The target was a bacterial Rieske (2Fe-2S) protein, of a family whose iron-sulfur cluster transfers electrons. Its site was a patch of strands and adjoining loops, contacted by a 120-residue nanobody. All structures and binding effects described here were computed, and however plausible, none was measured.

Target sequence: MPEREKHWMRDFPAPSDEDSYVTRREFTKFLGLTSLAFFIGTLAAAGRKLWKSFAERQAPPLAVAAADELPVGGFKLFNYPAPDDHCILLRLDETKFVAFDQHCTHLACPVVFDAAKRQLACPCHKGFFDAEDGRVLAGPAKRPLTRLAVSIRDRRVWAELSAEERA

Starting nanobody: QVQLQESGGGLVQPGGSLRLSCAASGSSDDYNIMGWYRQTPGNQRELVATISDGGTTRYADSLKGRFTISRENAENTVYLQMNSLKPEDTAIYYCKYVILRETNLADEYWGQGTQVTVSS

Backbone model:
């Protein structure tokens, strides 16, 4: 019915510019509101990312175990700094504790401790890491396991992000 | 400085008993472990038993059931009760004291050793 509407407009001094003005005004309001919503959404997403990054850098040390809890050659799984960040604490000898991100640096398979060989083994692609420092011994991984800082305080073993990870 | 004084060694017949003691001069509020190691000529020192300041013990598998380690924290003294002694237990027994520092560093101290001889 669009042709009759044009013919009608020639015959009437109304529809006035008010109808066109209202339609343009409503369209301008729509563009403004959607642009503002997109801008606010972008700022909120950026703000959440910045806050998450800041909060992760500020993660407090975690008491993972009592110093007596692990036998020599023992290990304990824990989550740090977030619940889905899987980590492993090892007791390598009477005096030495080390902790790593449990995810293999190849494809994130969880590594398993072999106390007899003093190695961490990735079951997925036969990757092997040194249990003392996490360096790659064999397999497809290109970088060492991520190491956490470990300290002993109040007869507890504490883990925290290393200075490198906090930067 | 920590110094360790062992005592209680000597000569005993097979099947007999001895009680070793080791007193540490000085104390530490840090997590620490005391223990006993033994050495025969031509061999490395081997673990006998350890005990933490919290009372957690560890024994060499071959000695479990015959030897008992205990500790008096107030006097910083560790004891090794050795029962059912055999000639193969003949060795120099060394006390060890280990302090784990906050930074996962350990200070280790050794005694001068006490002779245990098991023979008929």
């Amino acid at each position: 019915m669009p042709e009759r509407e044009k013919h009608w407009m020639r015959d009437f001094p109304a529809p006035s510019d008010e109808d066109s003005y209202v339609t343009r005004r409503e369209f301008t309001k729509f563009l403004g509101l959607t642009s503002l919503a997109f801008f606010i959404g972008t700022l909120a997403a950026a703000g959440r990312k910045l806050w998450k990054s800041f909060a992760e850098r500020q993660a407090p040390p975690l008491a993972v175990a009592a110093a007596d809890e692990l036998p020599v050659g023992g290990f304990k799984l824990f989550n740090y700094p977030a619940p889905d960040d899987h980590c492993i604490l090892l007791r390598l000898d009477e005096t030495k504790f080390v902790a790593f991100d449990q995810h293999c640096t190849h494809l994130a398979c969880p590594v398993v401790f072999d106390a007899a060989k003093r190695q961490l083994a990735c079951p997925c692609h036969k990757g092997f890491f040194d249990a003392e420092d996490g360096r790659v011994l064999a397999g497809p991984a290109k970088r060492p396991l991520t190491r956490l800082a470990v300290s002993i305080r109040d007869r507890r073993v504490w883990a925290e992000l290393s200075a490198e990870e906090r930067a | 400085q920590v110094q360790l004084q062992e005592s209680g060694g000597g000569l005993v017949q097979p099947g007999g008993s001895l009680r070793l003691s080791c007193a540490a001069s000085g104390s530490s509020d840090d997590y620490n472990i005391m223990g006993w190691y033994r050495q025969t000529p031509g061999n490395q020192r081997e673990l006998v038993a350890t005990i933490s300041d919290g009372g957690t013990t560890r024994y060499a598998d071959s000695l479990k059931g015959r030897f008992t380690i205990s500790r008096e924290n107030a006097e910083n003294t560790v004891y090794l009760q050795m029962n059912s002694l055999k000639p193969e237990d003949t060795a120099i027994y060394y006390c060890k004291y280990v302090i784990l520092r906050e930074t996962n560093l350990a200070d280790e101290y050794w005694g001068q050793g006490t002779q245990v001889t098991v023979s008929s």

Residues were numbered sequentially along each chain, not by an antibody scheme. The target site combined charged residues (Asp68, Arg91, Glu94, Arg153, Arg155) with a largely nonpolar surface (Thr95, Phe97, Val150, Ile152). Every substitution was made in the nanobody, on the current lead, which was initially the starting design.

The first variant carried glutamate in place of Tyr31, arginine in place of Ser52 and tyrosine in place of Leu100. Tyr31 (CDR1) had lain against target Ala67, Asp68 and Arg155, both it and Ser52 (CDR2) had hydrogen-bonded to Asp68, and Leu100 (CDR3) had contacted target Thr95 and Ile152. The model suggested that these changes left affinity far lower than before. No reliable pose emerged, possibly because both bonds to Asp68 were disturbed.

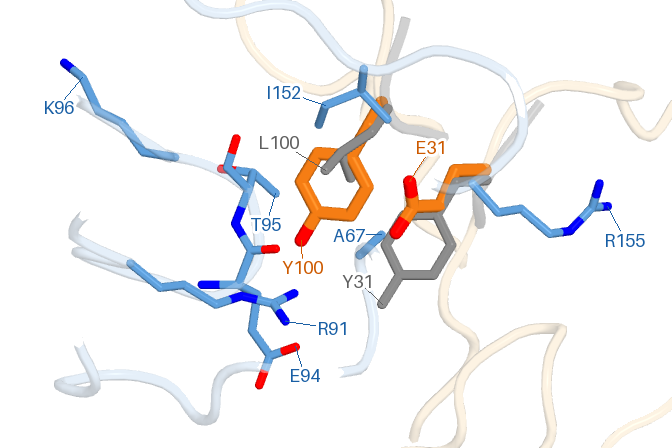
Tyrosine 100 and glutamate 31 on the earlier pose near target Ala67, Thr95, Ile152 and Arg155, with old side chains gray, new ones orange and target residues blue. In every panel, a dashed line is a polar contact in that particular model; only those that persist from model to model count as bonds in the text.

Next came valine in place of Asp29, asparagine in place of Ile33 and tyrosine in place of Ala106. The originals had made a backbone hydrogen bond to target Arg155 and contacts with Glu94 and Thr95, respectively. The predicted effect on binding was a large reduction. The complex could not be modelled with confidence; tyrosine may have been too bulky for alanine's space.

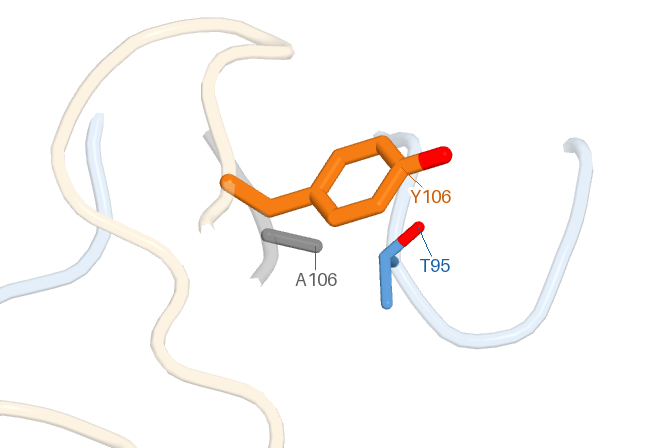
Tyrosine in place of Ala106, beside target Thr95.

Another variant had tyrosine in place of Asp30, arginine in place of Gly54 and valine in place of Leu100. Asp30 and Gly54 had only grazed target Arg155 and Asp68, respectively, while Leu100 had rested on Thr95 and Ile152. Predicted engagement of the target waned. Val100 kept both contacts and Tyr30 gained a backbone hydrogen bond to Arg155, but Arg54 lay near that same positive residue, which may have outweighed the gain.

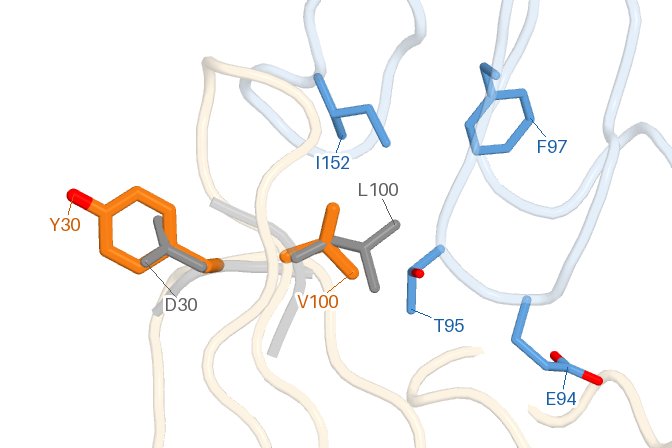
Valine 100 and tyrosine 30, shown with target Glu94, Thr95, Phe97 and Ile152.

Arginine in place of Tyr31 and aspartate in place of Ser52 altered two partners of target Asp68. They came with leucine in place of Glu102, which had paired backbone to backbone with target Ile152 and leaned on Arg153. The set was predicted to be strongly affinity-reducing. It gave no dependable pose, and repulsion between Asp52 and target Asp68 was one plausible cause.

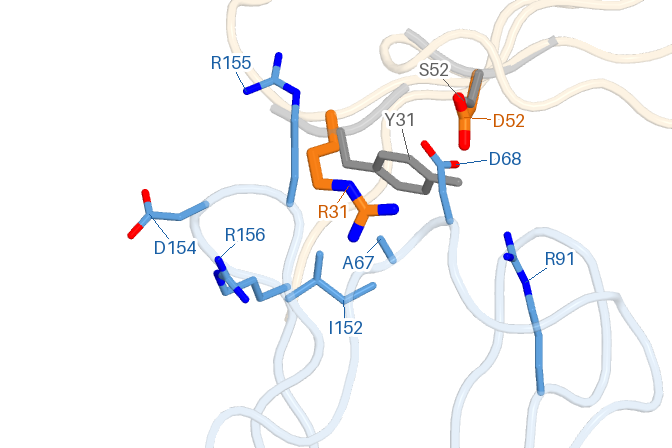
Arginine 31 and aspartate 52 on the earlier pose, near target Asp68, Arg91 and Arg155.

Arginine in place of Gly54, at the edge of target Asp68, was then paired with isoleucine in place of Asn104, which had hydrogen-bonded to the backbone of target Phe97. This variant was predicted to bind more weakly than the current lead. Ile104 reached target Val150 but could not make the hydrogen bond, and Arg54 again approached Arg155, suggesting charge repulsion.

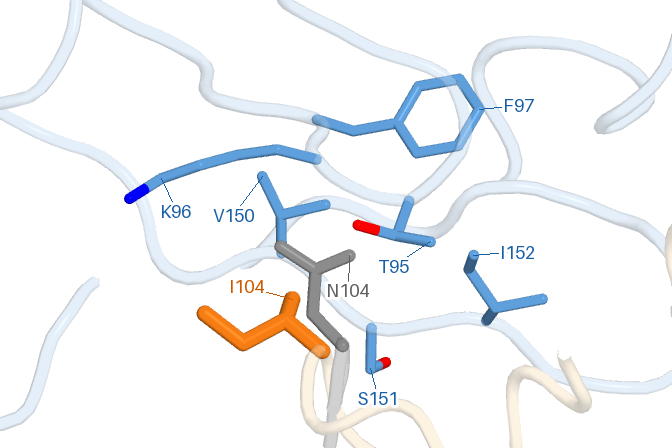
Isoleucine in place of Asn104, near target Phe97, Val150 and Ile152.

The following variant had phenylalanine in place of Ser52, a hydrogen-bond partner of target Asp68, and glycine in place of Glu108, which had brushed Thr95. The model expected binding to fall steeply. No credible complex resulted, consistent with position 52 needing a small hydroxyl group, although the glycine could also have contributed.

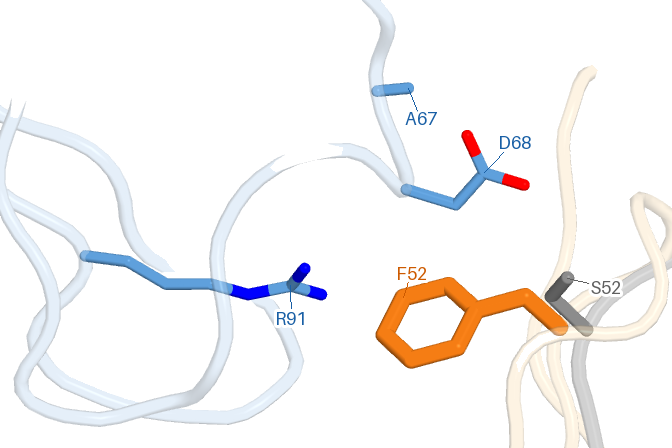
Phenylalanine in place of Ser52, near target Ala67, Asp68 and Arg91.

Leucine in place of Asp30, a residue in marginal contact with target Arg155, was tested alone. The model suggested higher affinity than before, and this variant became the current lead. Leu30 remained peripheral, while the nanobody's Val98 gained contact with target Thr95. Direct contacts did not explain the gain; removing a charge from the acidic CDR1 loop may have helped it settle.

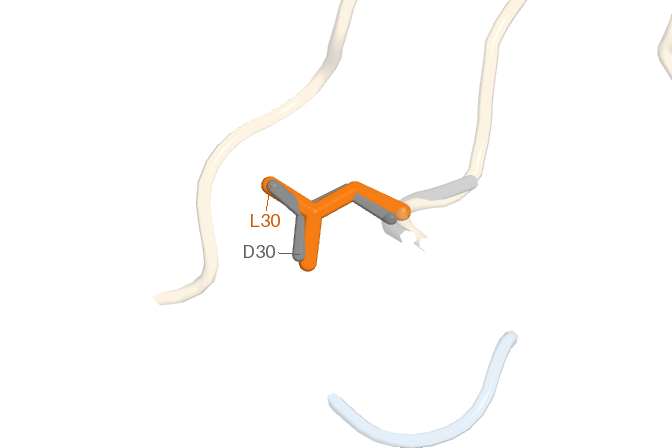
Leucine in place of Asp30, with no target residue close enough to be drawn.

Valine in place of Tyr31 was combined with phenylalanine in place of Leu100. In the current lead, Tyr31 had hydrogen-bonded to target Asp68 and Arg91, and Leu100 had touched Thr95, Phe97 and Ile152. The computed effect on binding was a large reduction. The pose became uncertain, as with the earlier replacements of Tyr31, probably because valine offered neither its ring nor its hydroxyl.

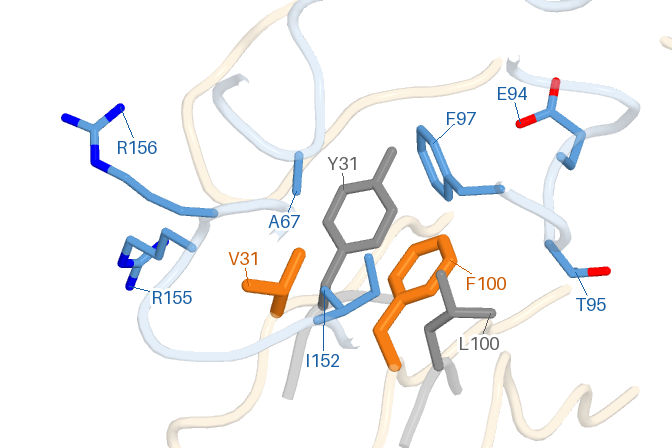
Valine 31 and phenylalanine 100, near target Ala67, Thr95, Phe97, Ile152 and Arg155.

The next variant introduced tyrosine in place of Ile33, which had contacted target Glu94, and isoleucine in place of Thr103, which had skimmed Val150. Modelled engagement waned sharply. No convincing pose was found. Both replacements of Ile33 had now accompanied this result, hinting that its compact aliphatic shape mattered, though neither was tested alone.

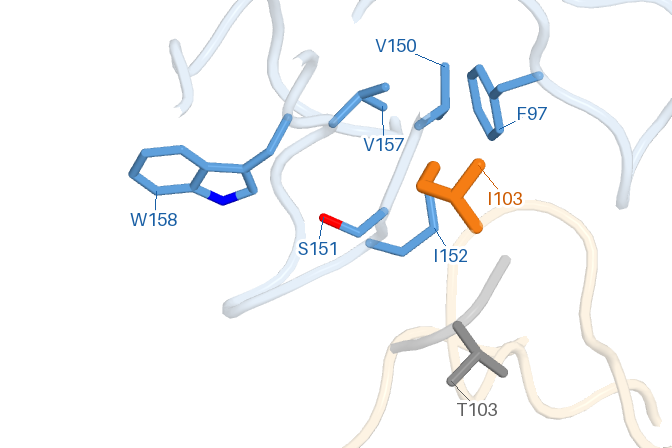
Isoleucine in place of Thr103 on the earlier pose, near target Val150, Ser151 and Ile152.

Proline in place of Ser52, asparagine in place of Asp53 and methionine in place of Glu102 followed. The originals had supplied, respectively, a hydrogen bond to target Asp68, a salt bridge to Arg155, and contacts with Ile152 and Arg153. The combination was predicted to be strongly affinity-reducing. It yielded no trustworthy pose, plausibly because a hydroxyl and two acidic groups facing charged target residues were removed together.

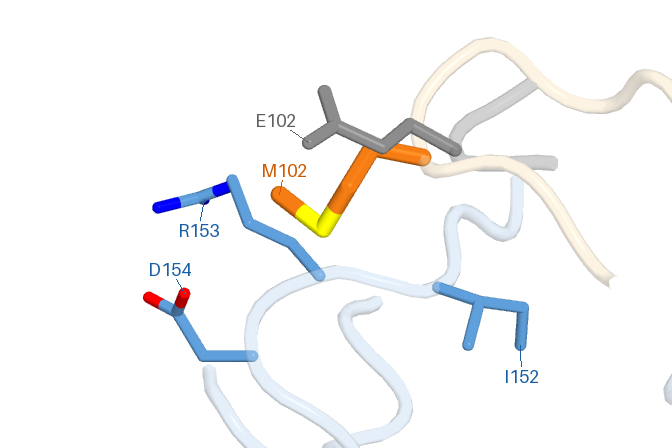
Methionine in place of Glu102 on the earlier pose, near target Ile152, Arg153 and Asp154.

A further variant had isoleucine in place of Leu30, histidine in place of Arg101 and aspartate in place of Glu108. The old residues had lightly touched target Arg155, Ile152 and Thr95, respectively. Against the current lead, it was expected to bind more weakly. The shorter Asp108 lost steady contact, and the nanobody's Val98 and Asn104 drew away from target Thr95 and Val150, suggesting a looser CDR3.

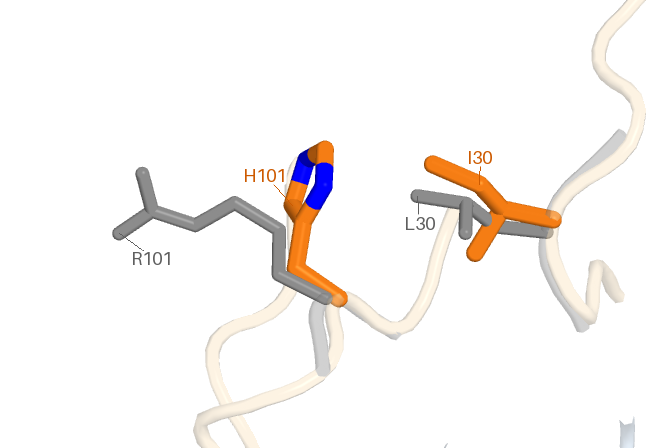
Isoleucine 30 and histidine 101, with no target residue close enough to be drawn.

Methionine in place of Gly54, phenylalanine in place of Leu100 and alanine in place of Asn104 were then combined. Gly54 had bordered target Asp68, Leu100 had covered Thr95, Phe97 and Ile152, and Asn104 had bonded to the Phe97 backbone and touched Val150. The model expected binding to rise, and the variant became the current lead. Met54 lay across Asp68 and Arg155 without arginine's charge, Phe100 kept leucine's partners, and Ala104 nestled against Val150, Ser151 and Ile152. The nanobody's Leu30 and Tyr37 gained hydrogen bonds to target Arg155 and Glu94, while Tyr31 traded Arg91 and Arg155 for Ile152. Closer packing may have offset the lost bonds, but no single substitution could be credited.

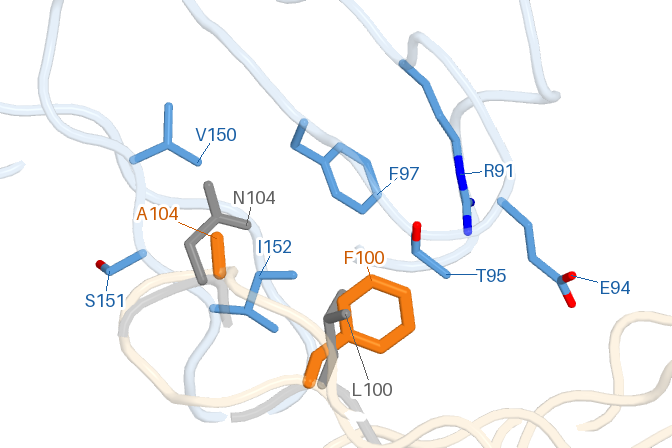
Phenylalanine 100 and alanine 104, near target Thr95, Phe97, Val150, Ser151 and Ile152.

The subsequent variant carried tryptophan in place of Phe100, isoleucine in place of Glu102 and arginine in place of Thr103. Phe100 had contacted target Thr95, Phe97 and Ile152, Glu102 had paired with the Ile152 backbone, and Thr103 had grazed Val150 and Ser151. The model suggested far lower affinity than before. Trp100 missed Phe97, Ile102 lost steady contact, and Arg103 took over the backbone pairing. The loop had apparently slipped in register, drawing Ala104 off target Ser151 and Ile152.

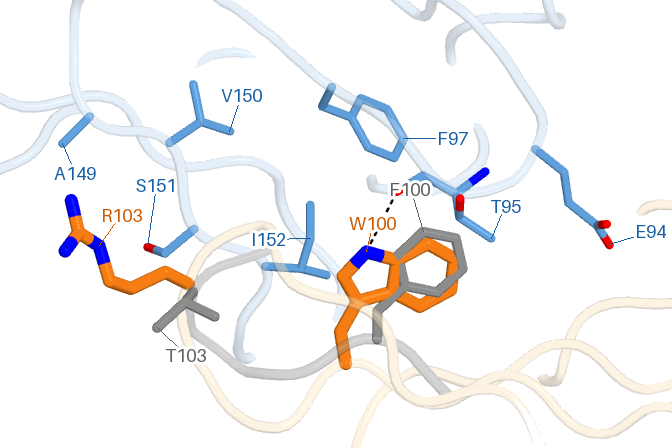
Tryptophan 100 and arginine 103, near target Thr95, Phe97, Ser151 and Ile152.

Isoleucine in place of Val98, which had rested on target Thr95, came with aspartate in place of Thr103, at the fringe of Val150 and Ser151. The predicted effect on binding was an improvement, making this the current lead. Ile98 reached Glu94 as well as Thr95, while Asp103 stayed peripheral. The extra carbon may have filled a small gap, though its effect was not isolated.

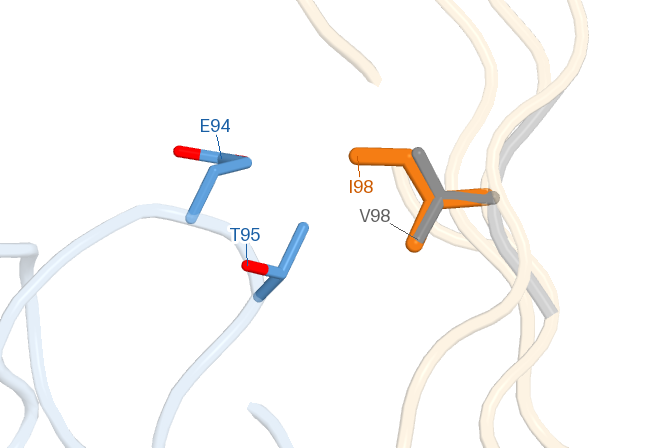
Isoleucine in place of Val98, beside target Glu94 and Thr95.

Lysine in place of Gly55, which had skirted target Asp68, was paired with isoleucine in place of Phe100, the partner of Thr95, Phe97 and Ile152. Computed engagement waned. Lys55 formed no salt bridge, Ile100 missed Phe97, and the nanobody's Ala104 and Glu108 lost contacts. Isoleucine probably filled this hydrophobic surface less well than the ring had.

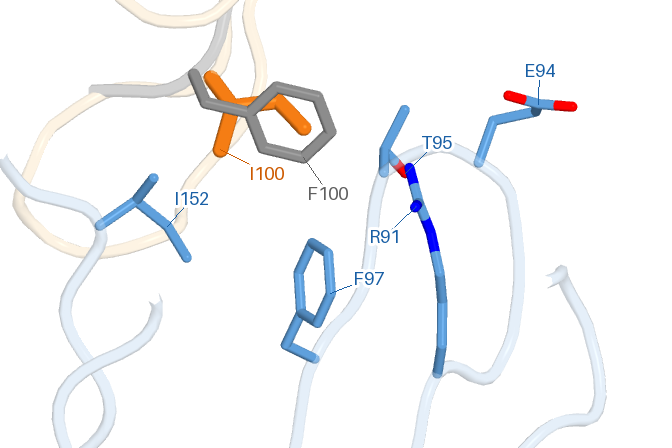
Isoleucine in place of Phe100, near target Thr95, Phe97 and Ile152.

Phenylalanine in place of Ile98, which had contacted target Glu94 and Thr95, was tested with leucine in place of Glu102, the neighbour of Ile152 and Arg153. The pair was predicted to be strongly affinity-reducing. Both new residues kept those contacts, which therefore did not explain the drop. Crowding by the ring, or loss of negative charge beside Arg153, remained possible.

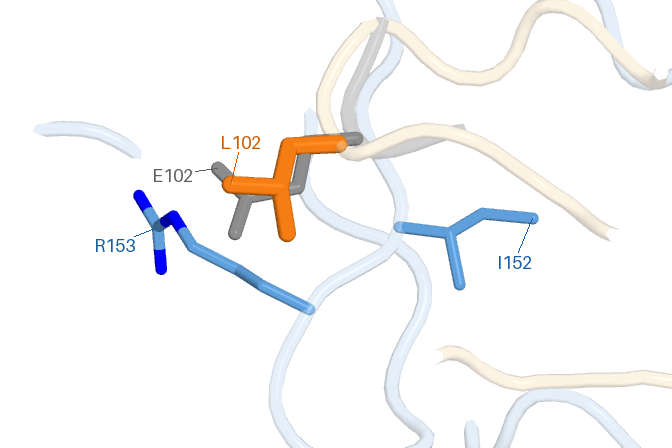
Leucine in place of Glu102, beside target Ile152 and Arg153.

The best design overall was the lead carrying Leu30, Met54, Ile98, Phe100, Asp103 and Ala104. It was predicted to bind far better than the starting nanobody, with a confidently modelled interface.

Final nanobody: QVQLQESGGGLVQPGGSLRLSCAASGSSDLYNIMGWYRQTPGNQRELVATISDMGTTRYADSLKGRFTISRENAENTVYLQMNSLKPEDTAIYYCKYIIFREDALADEYWGQGTQVTVSS

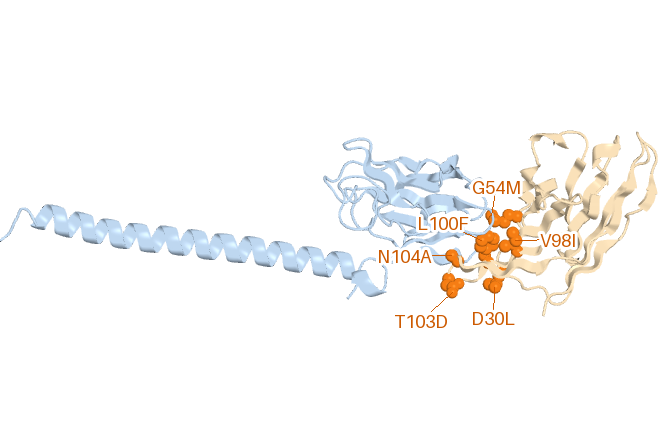
The whole final complex, with the target pale blue, the nanobody pale orange and side chains that differ from the start as orange spheres.

The predictions favored a binder that met the target's charges with polar partners: hydroxyls from Tyr31, Ser52 and Thr56 for target Asp68, Asp53 for Arg155, and Arg58 for Glu94. Along the target's strands, they favored closely fitted nonpolar side chains, with Phe100 over Thr95, Phe97 and Ile152, Ile98 against Glu94 and Thr95, and a small Ala104 beside Val150. Acidic Glu102 held the backbone pairing with target Ile152, next to Arg153. Uncharged Leu30 and Met54 suited the rim, and only Leu30 was shown to help on its own.

The predictions disfavored arginine at binder position 54, near target Arg155, and tyrosine, tryptophan, valine or isoleucine at position 100. Every variant that replaced Tyr31, Ile33, Ser52 or Glu102 was predicted to bind far worse, so these were best retained, although each was only ever changed alongside other residues.